Designing an antibody Fv against a phage gp6-like head-tail connector protein

The target was the phage gp6-like head-tail connector protein from Starkeya novella: MPIVSLEEAKRHLRIEGNVDDALILENIAVAEGYVESFVGTIGEVADYVPDTLKKAVLFMAEYYFDGNNSAKERADELILPYRKWSF

The starting Fv was: VH: QVQLQESGPGLVKPSETLSLTCTVSGGSINDNNSSWIRQPPGKGLEWIGYITFTRRKNYNPSLKSRVTISVDTAKNQFSLNLNSVTAADTAVYYCARYVLEDDDDSGSSTLKFVWGQGTPVTVSS VL: DIVMTQSPLSLPVTPGEPASMSCRSSQSLGKFLGYPALDWYLQKPGQSPQLLIYLVSNRASGVSDRFSGSGSGTNFTLKISRVEAEDVGVYYCMQSSEDQDTFGPGTKVDIK

The structures and outcomes described here all came from computation, and none was measured. Numbering is sequential along each chain, with H: and L: marking the binder's heavy and light chains and target residues left unprefixed.

The site centred on the target's last helix and the tail after it, from R74 onward, flanked by F38, I42, V45, Y48, P50 and L53. Initially, the heavy chain covered P81, Y82 and much of the tail, while the light chain lay against F38, I79 and L80 and paired charges with R83 and K84.

Adding H:N32L+H:Y50N to the starting design was predicted to weaken binding. Leucine kept the contacts with P81 and Y82, but H:N50 lost the tyrosine's packing on K84 and W85 and its hydrogen bonds to the tail backbone, the likelier cost.

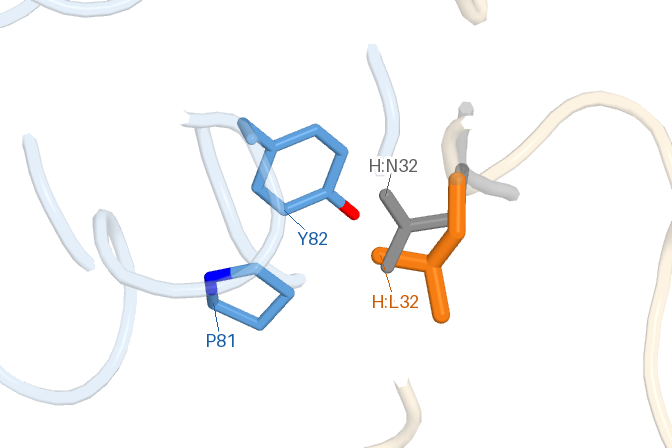
H:N32L beside P81 and Y82, with the old side chain gray, the new one orange and target residues blue. Dashes in these pictures mark polar contacts in a single prediction; the description keeps to bonds found in a majority of the models.

For the H:Y98L variant, predicted binding stayed about the same. Leucine held on to P81 and exchanged K84 packing and an R83 hydrogen bond for contact with W85 as the pose shifted. The starting design remained the running best.

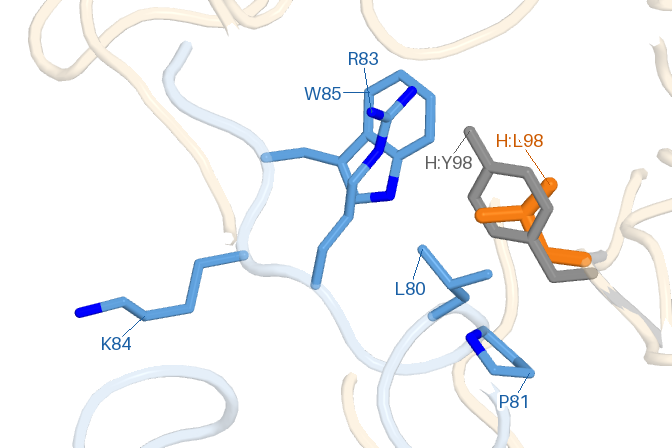
H:Y98L with P81, R83, K84 and W85.

H:F113A made the modelled binder stickier and became the running best. Neither side chain touched the target steadily, so direct contacts do not explain this gain in CDR-H3.

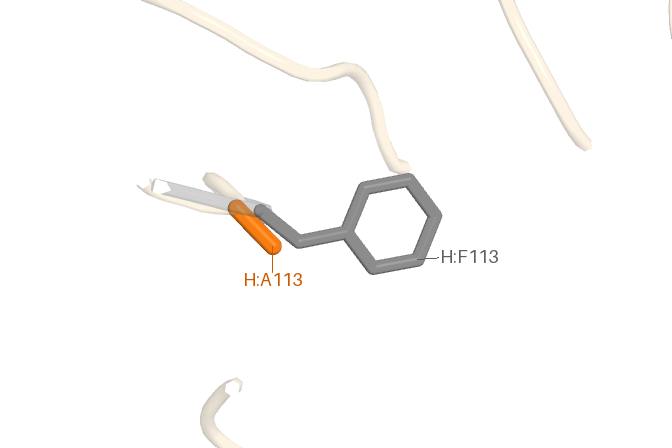
H:F113A, with no target residue near enough to draw.

Adding H:N30I made little difference to predicted binding and was not kept. Both residues rested on Y48, where extra hydrophobicity apparently bought nothing.

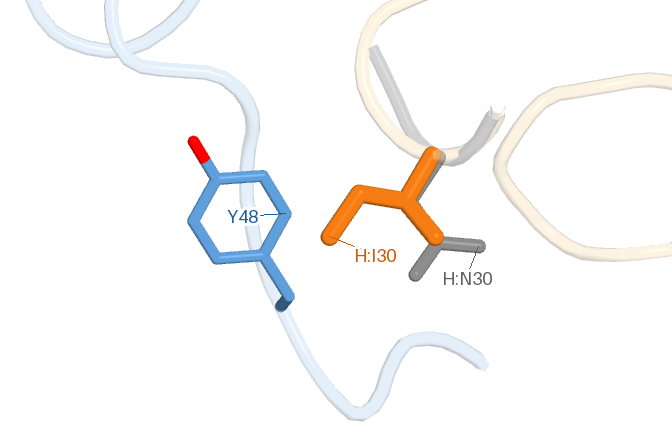
H:N30I beside Y48.

For L:D39F, predicted binding strength shrank. A salt bridge to R83 gave way to a glancing contact, and the hydrogen bond from H:Y98 to R83 also disappeared. The arginine seemed to prefer a countercharge to a ring.

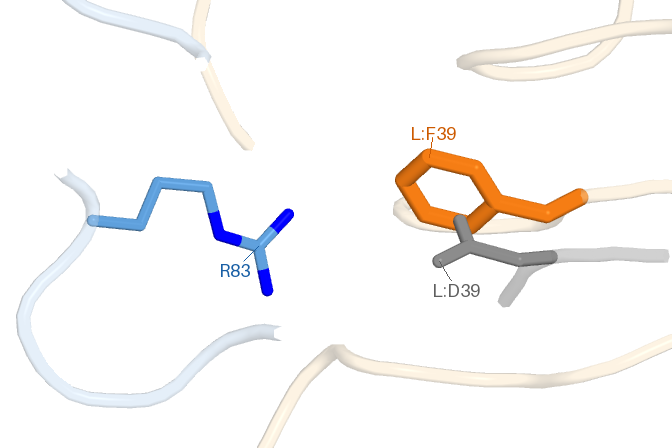
L:D39F beside R83.

H:R56N+H:L100I left the modelled binder less sticky. Asparagine lost the longer arginine's hydrogen bond to the T41 backbone, while the β-branched isoleucine kept P81 but let go of L78. Either loss could have mattered.

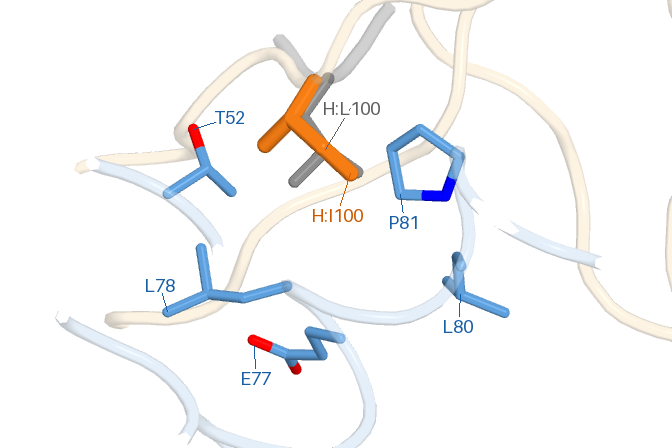
H:L100I near E77, L78, L80 and P81.

Adding H:T52S+H:Y98L was predicted to tighten binding, and both entered the running best. Position H:52 made no steady contact before or after. H:L98 gave up the R83 hydrogen bond but packed against the terminal F87 as well as P81, and L:S96 gained a hydrogen bond to S86. Since H:Y98L alone had been neutral, it may have needed the smaller side chains at H:52 or H:113 to accommodate the tail.

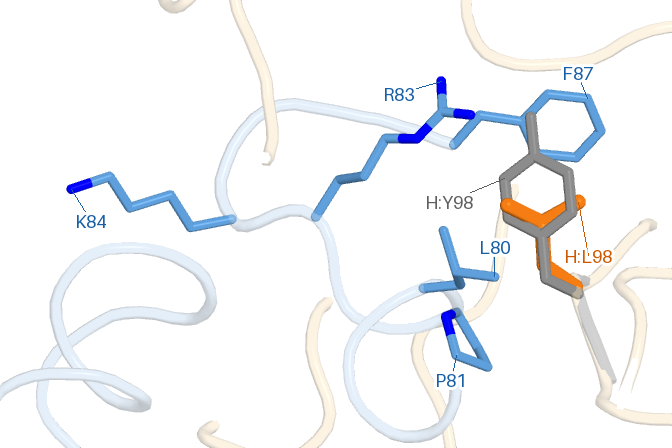
H:Y98L with P81, R83 and F87.

For H:T54H+H:L111W, predicted binding fell sharply. Histidine kept V45, and the new residues formed hydrogen bonds to the backbones of T41 and E77, respectively. However, tryptophan traded L80 for L78, H:L100 lost E77 and L80, and H:N33 lost its bond to the R83 backbone. The bulky indole may have disturbed a close fit.

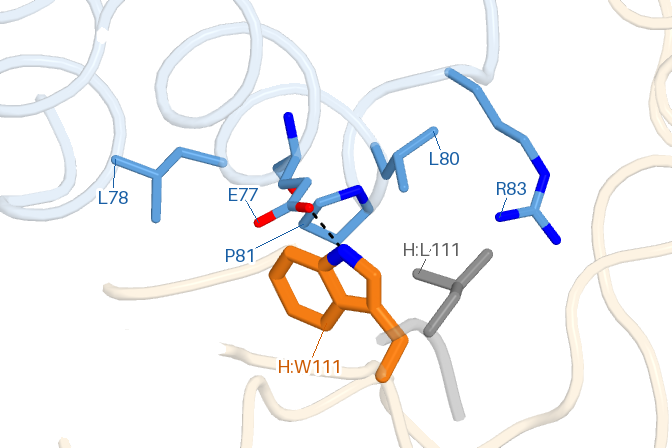
H:L111W among E77, L78, L80 and P81.

H:D31W+H:L98M rendered the binder less sticky in the prediction. Tryptophan replaced a hydrogen bond to Y48 with packing on Y48 and P50, while methionine retained P81 but lost F87. The added aromatic surface perhaps could not repay those losses.

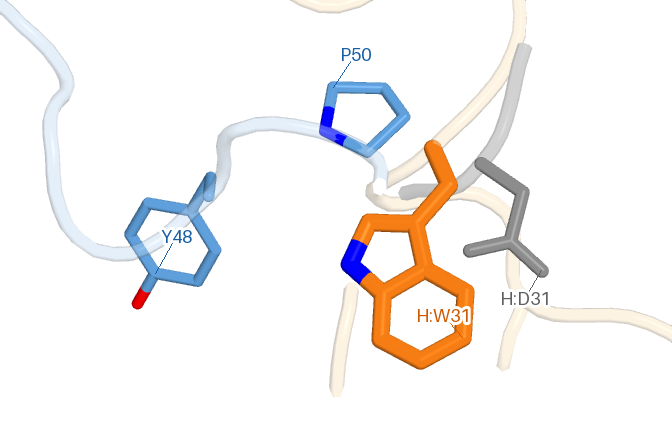
H:D31W beside Y48 and P50.

Adding H:N30S left expected binding about the same and was not carried forward. Serine lay against Y48 just as asparagine and isoleucine had, suggesting a tolerant position.

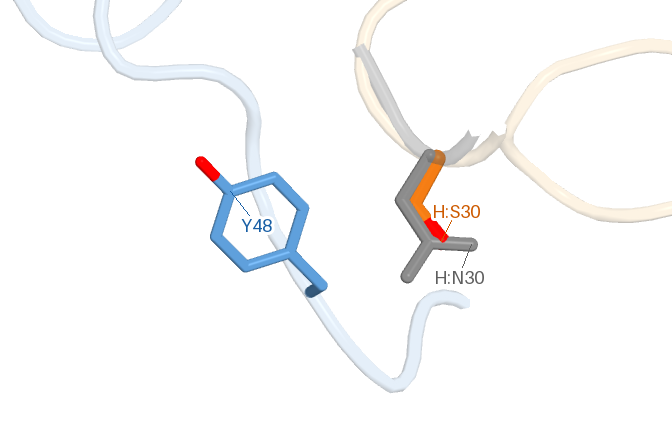
H:N30S beside Y48.

For H:L100Y+L:L33G, computed binding strength dropped steeply. Tyrosine kept E77 and L78 but lost L80 and P81. Glycine removed the leucine that had covered F38, D76 and L80, and the L:D39 salt bridge also broke. Both chains thus lost hydrophobic contact around L80, a plausible cause.

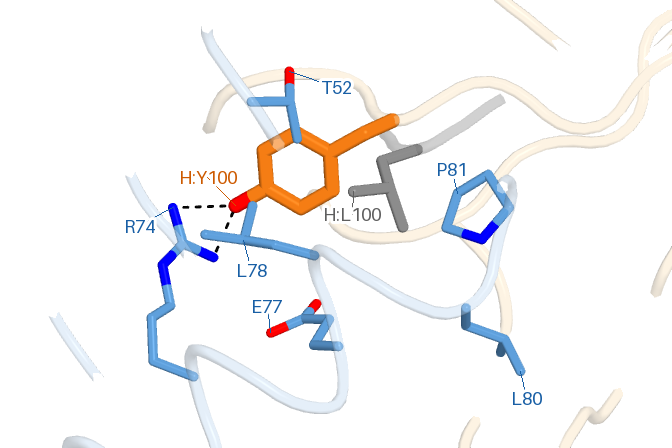
H:L100Y with E77, L78, L80 and P81.

H:N33E+L:S97F made the modelled binder less sticky. Glutamate leaned on Y82 but lost the hydrogen bond to the R83 backbone, perhaps because a carboxylate cannot donate one as an amide can. Phenylalanine found no steady contact where serine had grazed W85, and packing around F87 thinned.

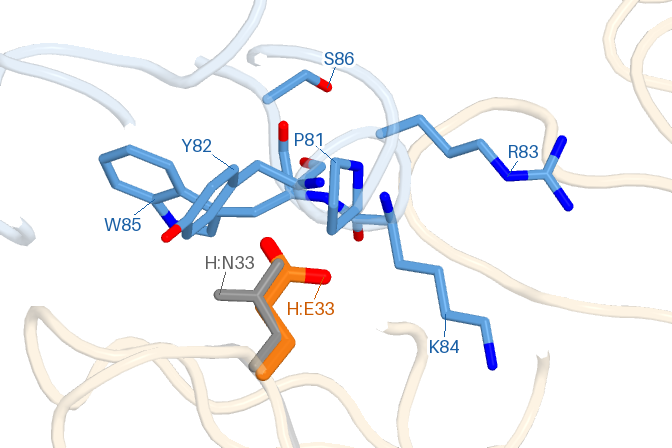
H:N33E along the tail from P81 to S86.

Adding H:T54S+L:F32Y was predicted to tighten binding, giving a new running best. Serine preserved the V45 contact. Tyrosine kept the ring against F38, I79 and R83, added L80 and hydrogen-bonded to the I79 backbone. That bond looked useful, but the paired change could not establish it as the cause.

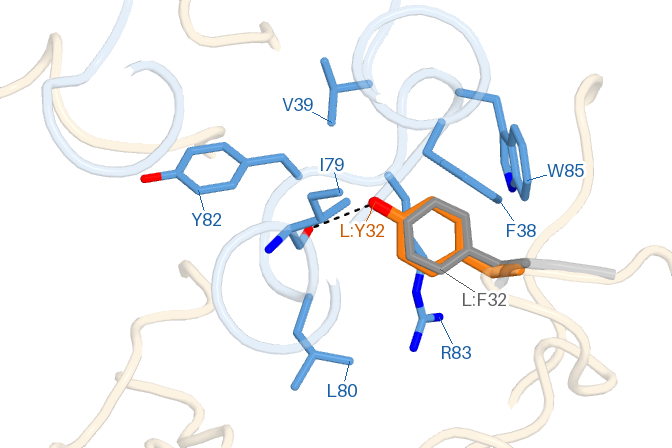
L:F32Y among F38, I79, L80 and R83.

For H:F53L+H:S109T, predicted binding weakened greatly. Phenylalanine had occupied a hydrophobic patch formed by V39, I42, P50, L53 and Y82, of which leucine reached only P50 and Y82. Threonine kept the R74 hydrogen bond but lost a backbone-mediated one to E77. Poorer coverage of the patch probably contributed, though neither substitution was tested alone.

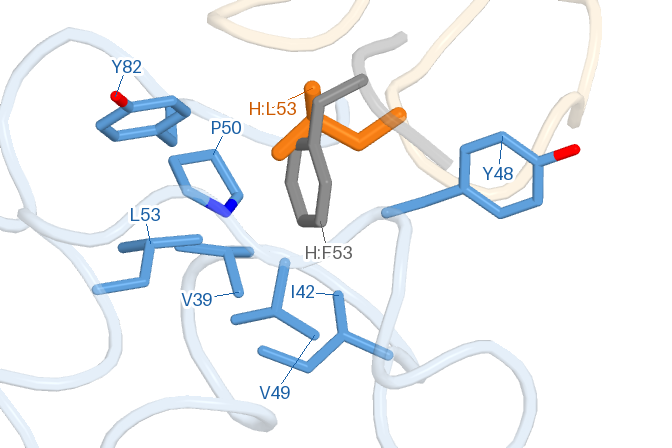
H:F53L with V39, I42, P50, L53 and Y82.

H:R55G+L:Y32F left the modelled binder about as sticky as before, so the running best stood. Glycine lost Y48, and phenylalanine lost the I79 hydrogen bond while keeping all the ring's packing. Unless the two effects cancelled, neither the arginine nor the hydroxyl was essential.

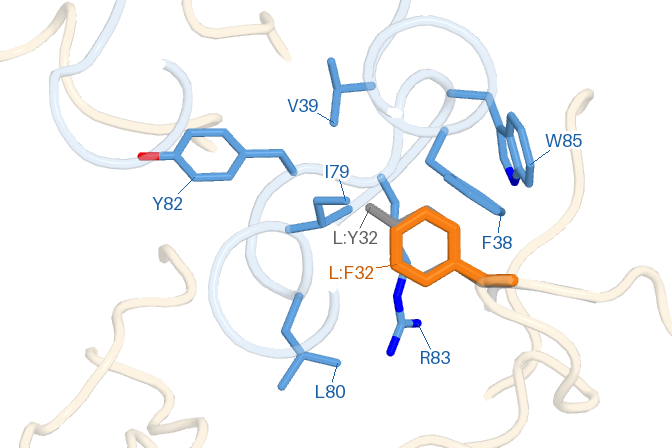
L:Y32F among F38, I79, L80 and R83.

Adding H:L100Y+L:L33R was expected to make binding far weaker. Tyrosine gained a hydrogen bond to E77 but again lost P81, while arginine formed a salt bridge to D76 and abandoned F38 and L80. New polar contacts seemed a poor exchange for the leucines' packing.

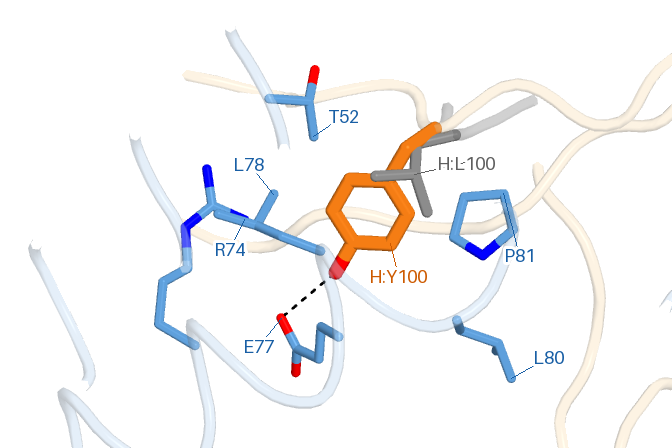
H:L100Y near E77, L78 and P81.

For H:R55V+H:L98R, predicted binding strength declined. Valine lost Y48 and only brushed V45. H:R98 still touched P81 and F87 but brought a positive charge near R83. Because removing H:R55 had appeared tolerable, repulsion was the likelier explanation.

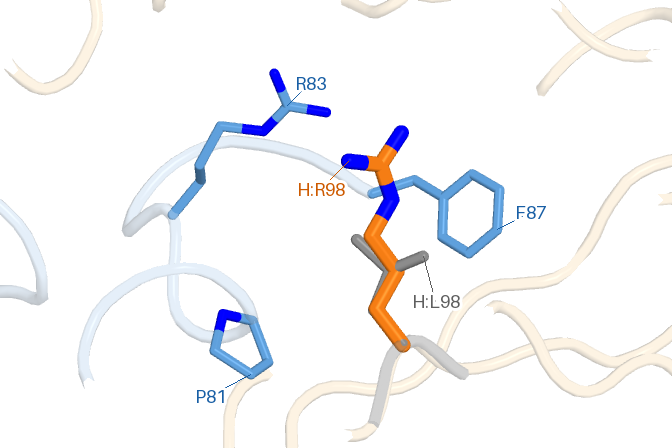
H:L98R with P81, R83 and F87.

The best design overall carried H:T52S+H:T54S+H:Y98L+H:F113A+L:F32Y. It was predicted to bind far better than the start, with a confidently modelled interface. Its sequence was: VH: QVQLQESGPGLVKPSETLSLTCTVSGGSINDNNSSWIRQPPGKGLEWIGYISFSRRKNYNPSLKSRVTISVDTAKNQFSLNLNSVTAADTAVYYCARLVLEDDDDSGSSTLKAVWGQGTPVTVSS VL: DIVMTQSPLSLPVTPGEPASMSCRSSQSLGKYLGYPALDWYLQKPGQSPQLLIYLVSNRASGVSDRFSGSGSGTNFTLKISRVEAEDVGVYYCMQSSEDQDTFGPGTKVDIK

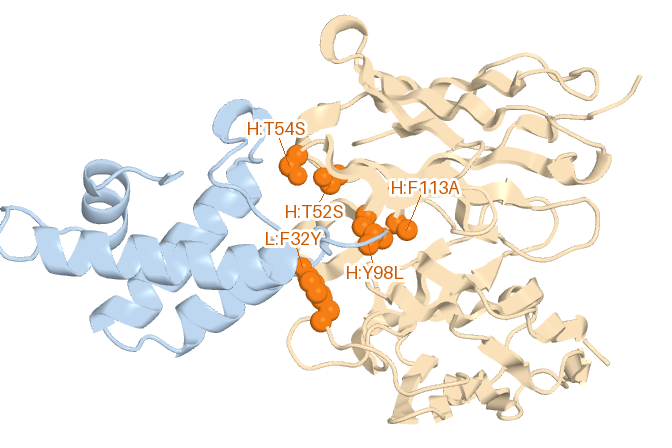
The final complex, with the target pale blue, the binder pale orange and side chains that differ from the start as orange spheres.

For this target, the predictions favored hydrophobic side chains of the right shape: phenylalanine at H:53 for the patch beside Y82, leucines at H:100, H:111 and L:33 around L78, L80, P81 and F38, and an aromatic ring at L:32. They favored leucine at H:98 against P81 and F87, in the company of small residues at H:52 and H:113. The preferred polar partners were aspartate at L:39 for the charge of R83, and asparagine at H:33 and tyrosine at H:50 for the tail backbone. Many of these preferences were inferred from paired substitutions.

H:30 and probably H:55 left room for variation. Elsewhere, the predictions argued against large aromatics at H:100 or H:111, trimming H:Y50, H:F53 or L:L33, placing positive charge beside R83, and giving up hydrophobic packing to gain a hydrogen bond or salt bridge.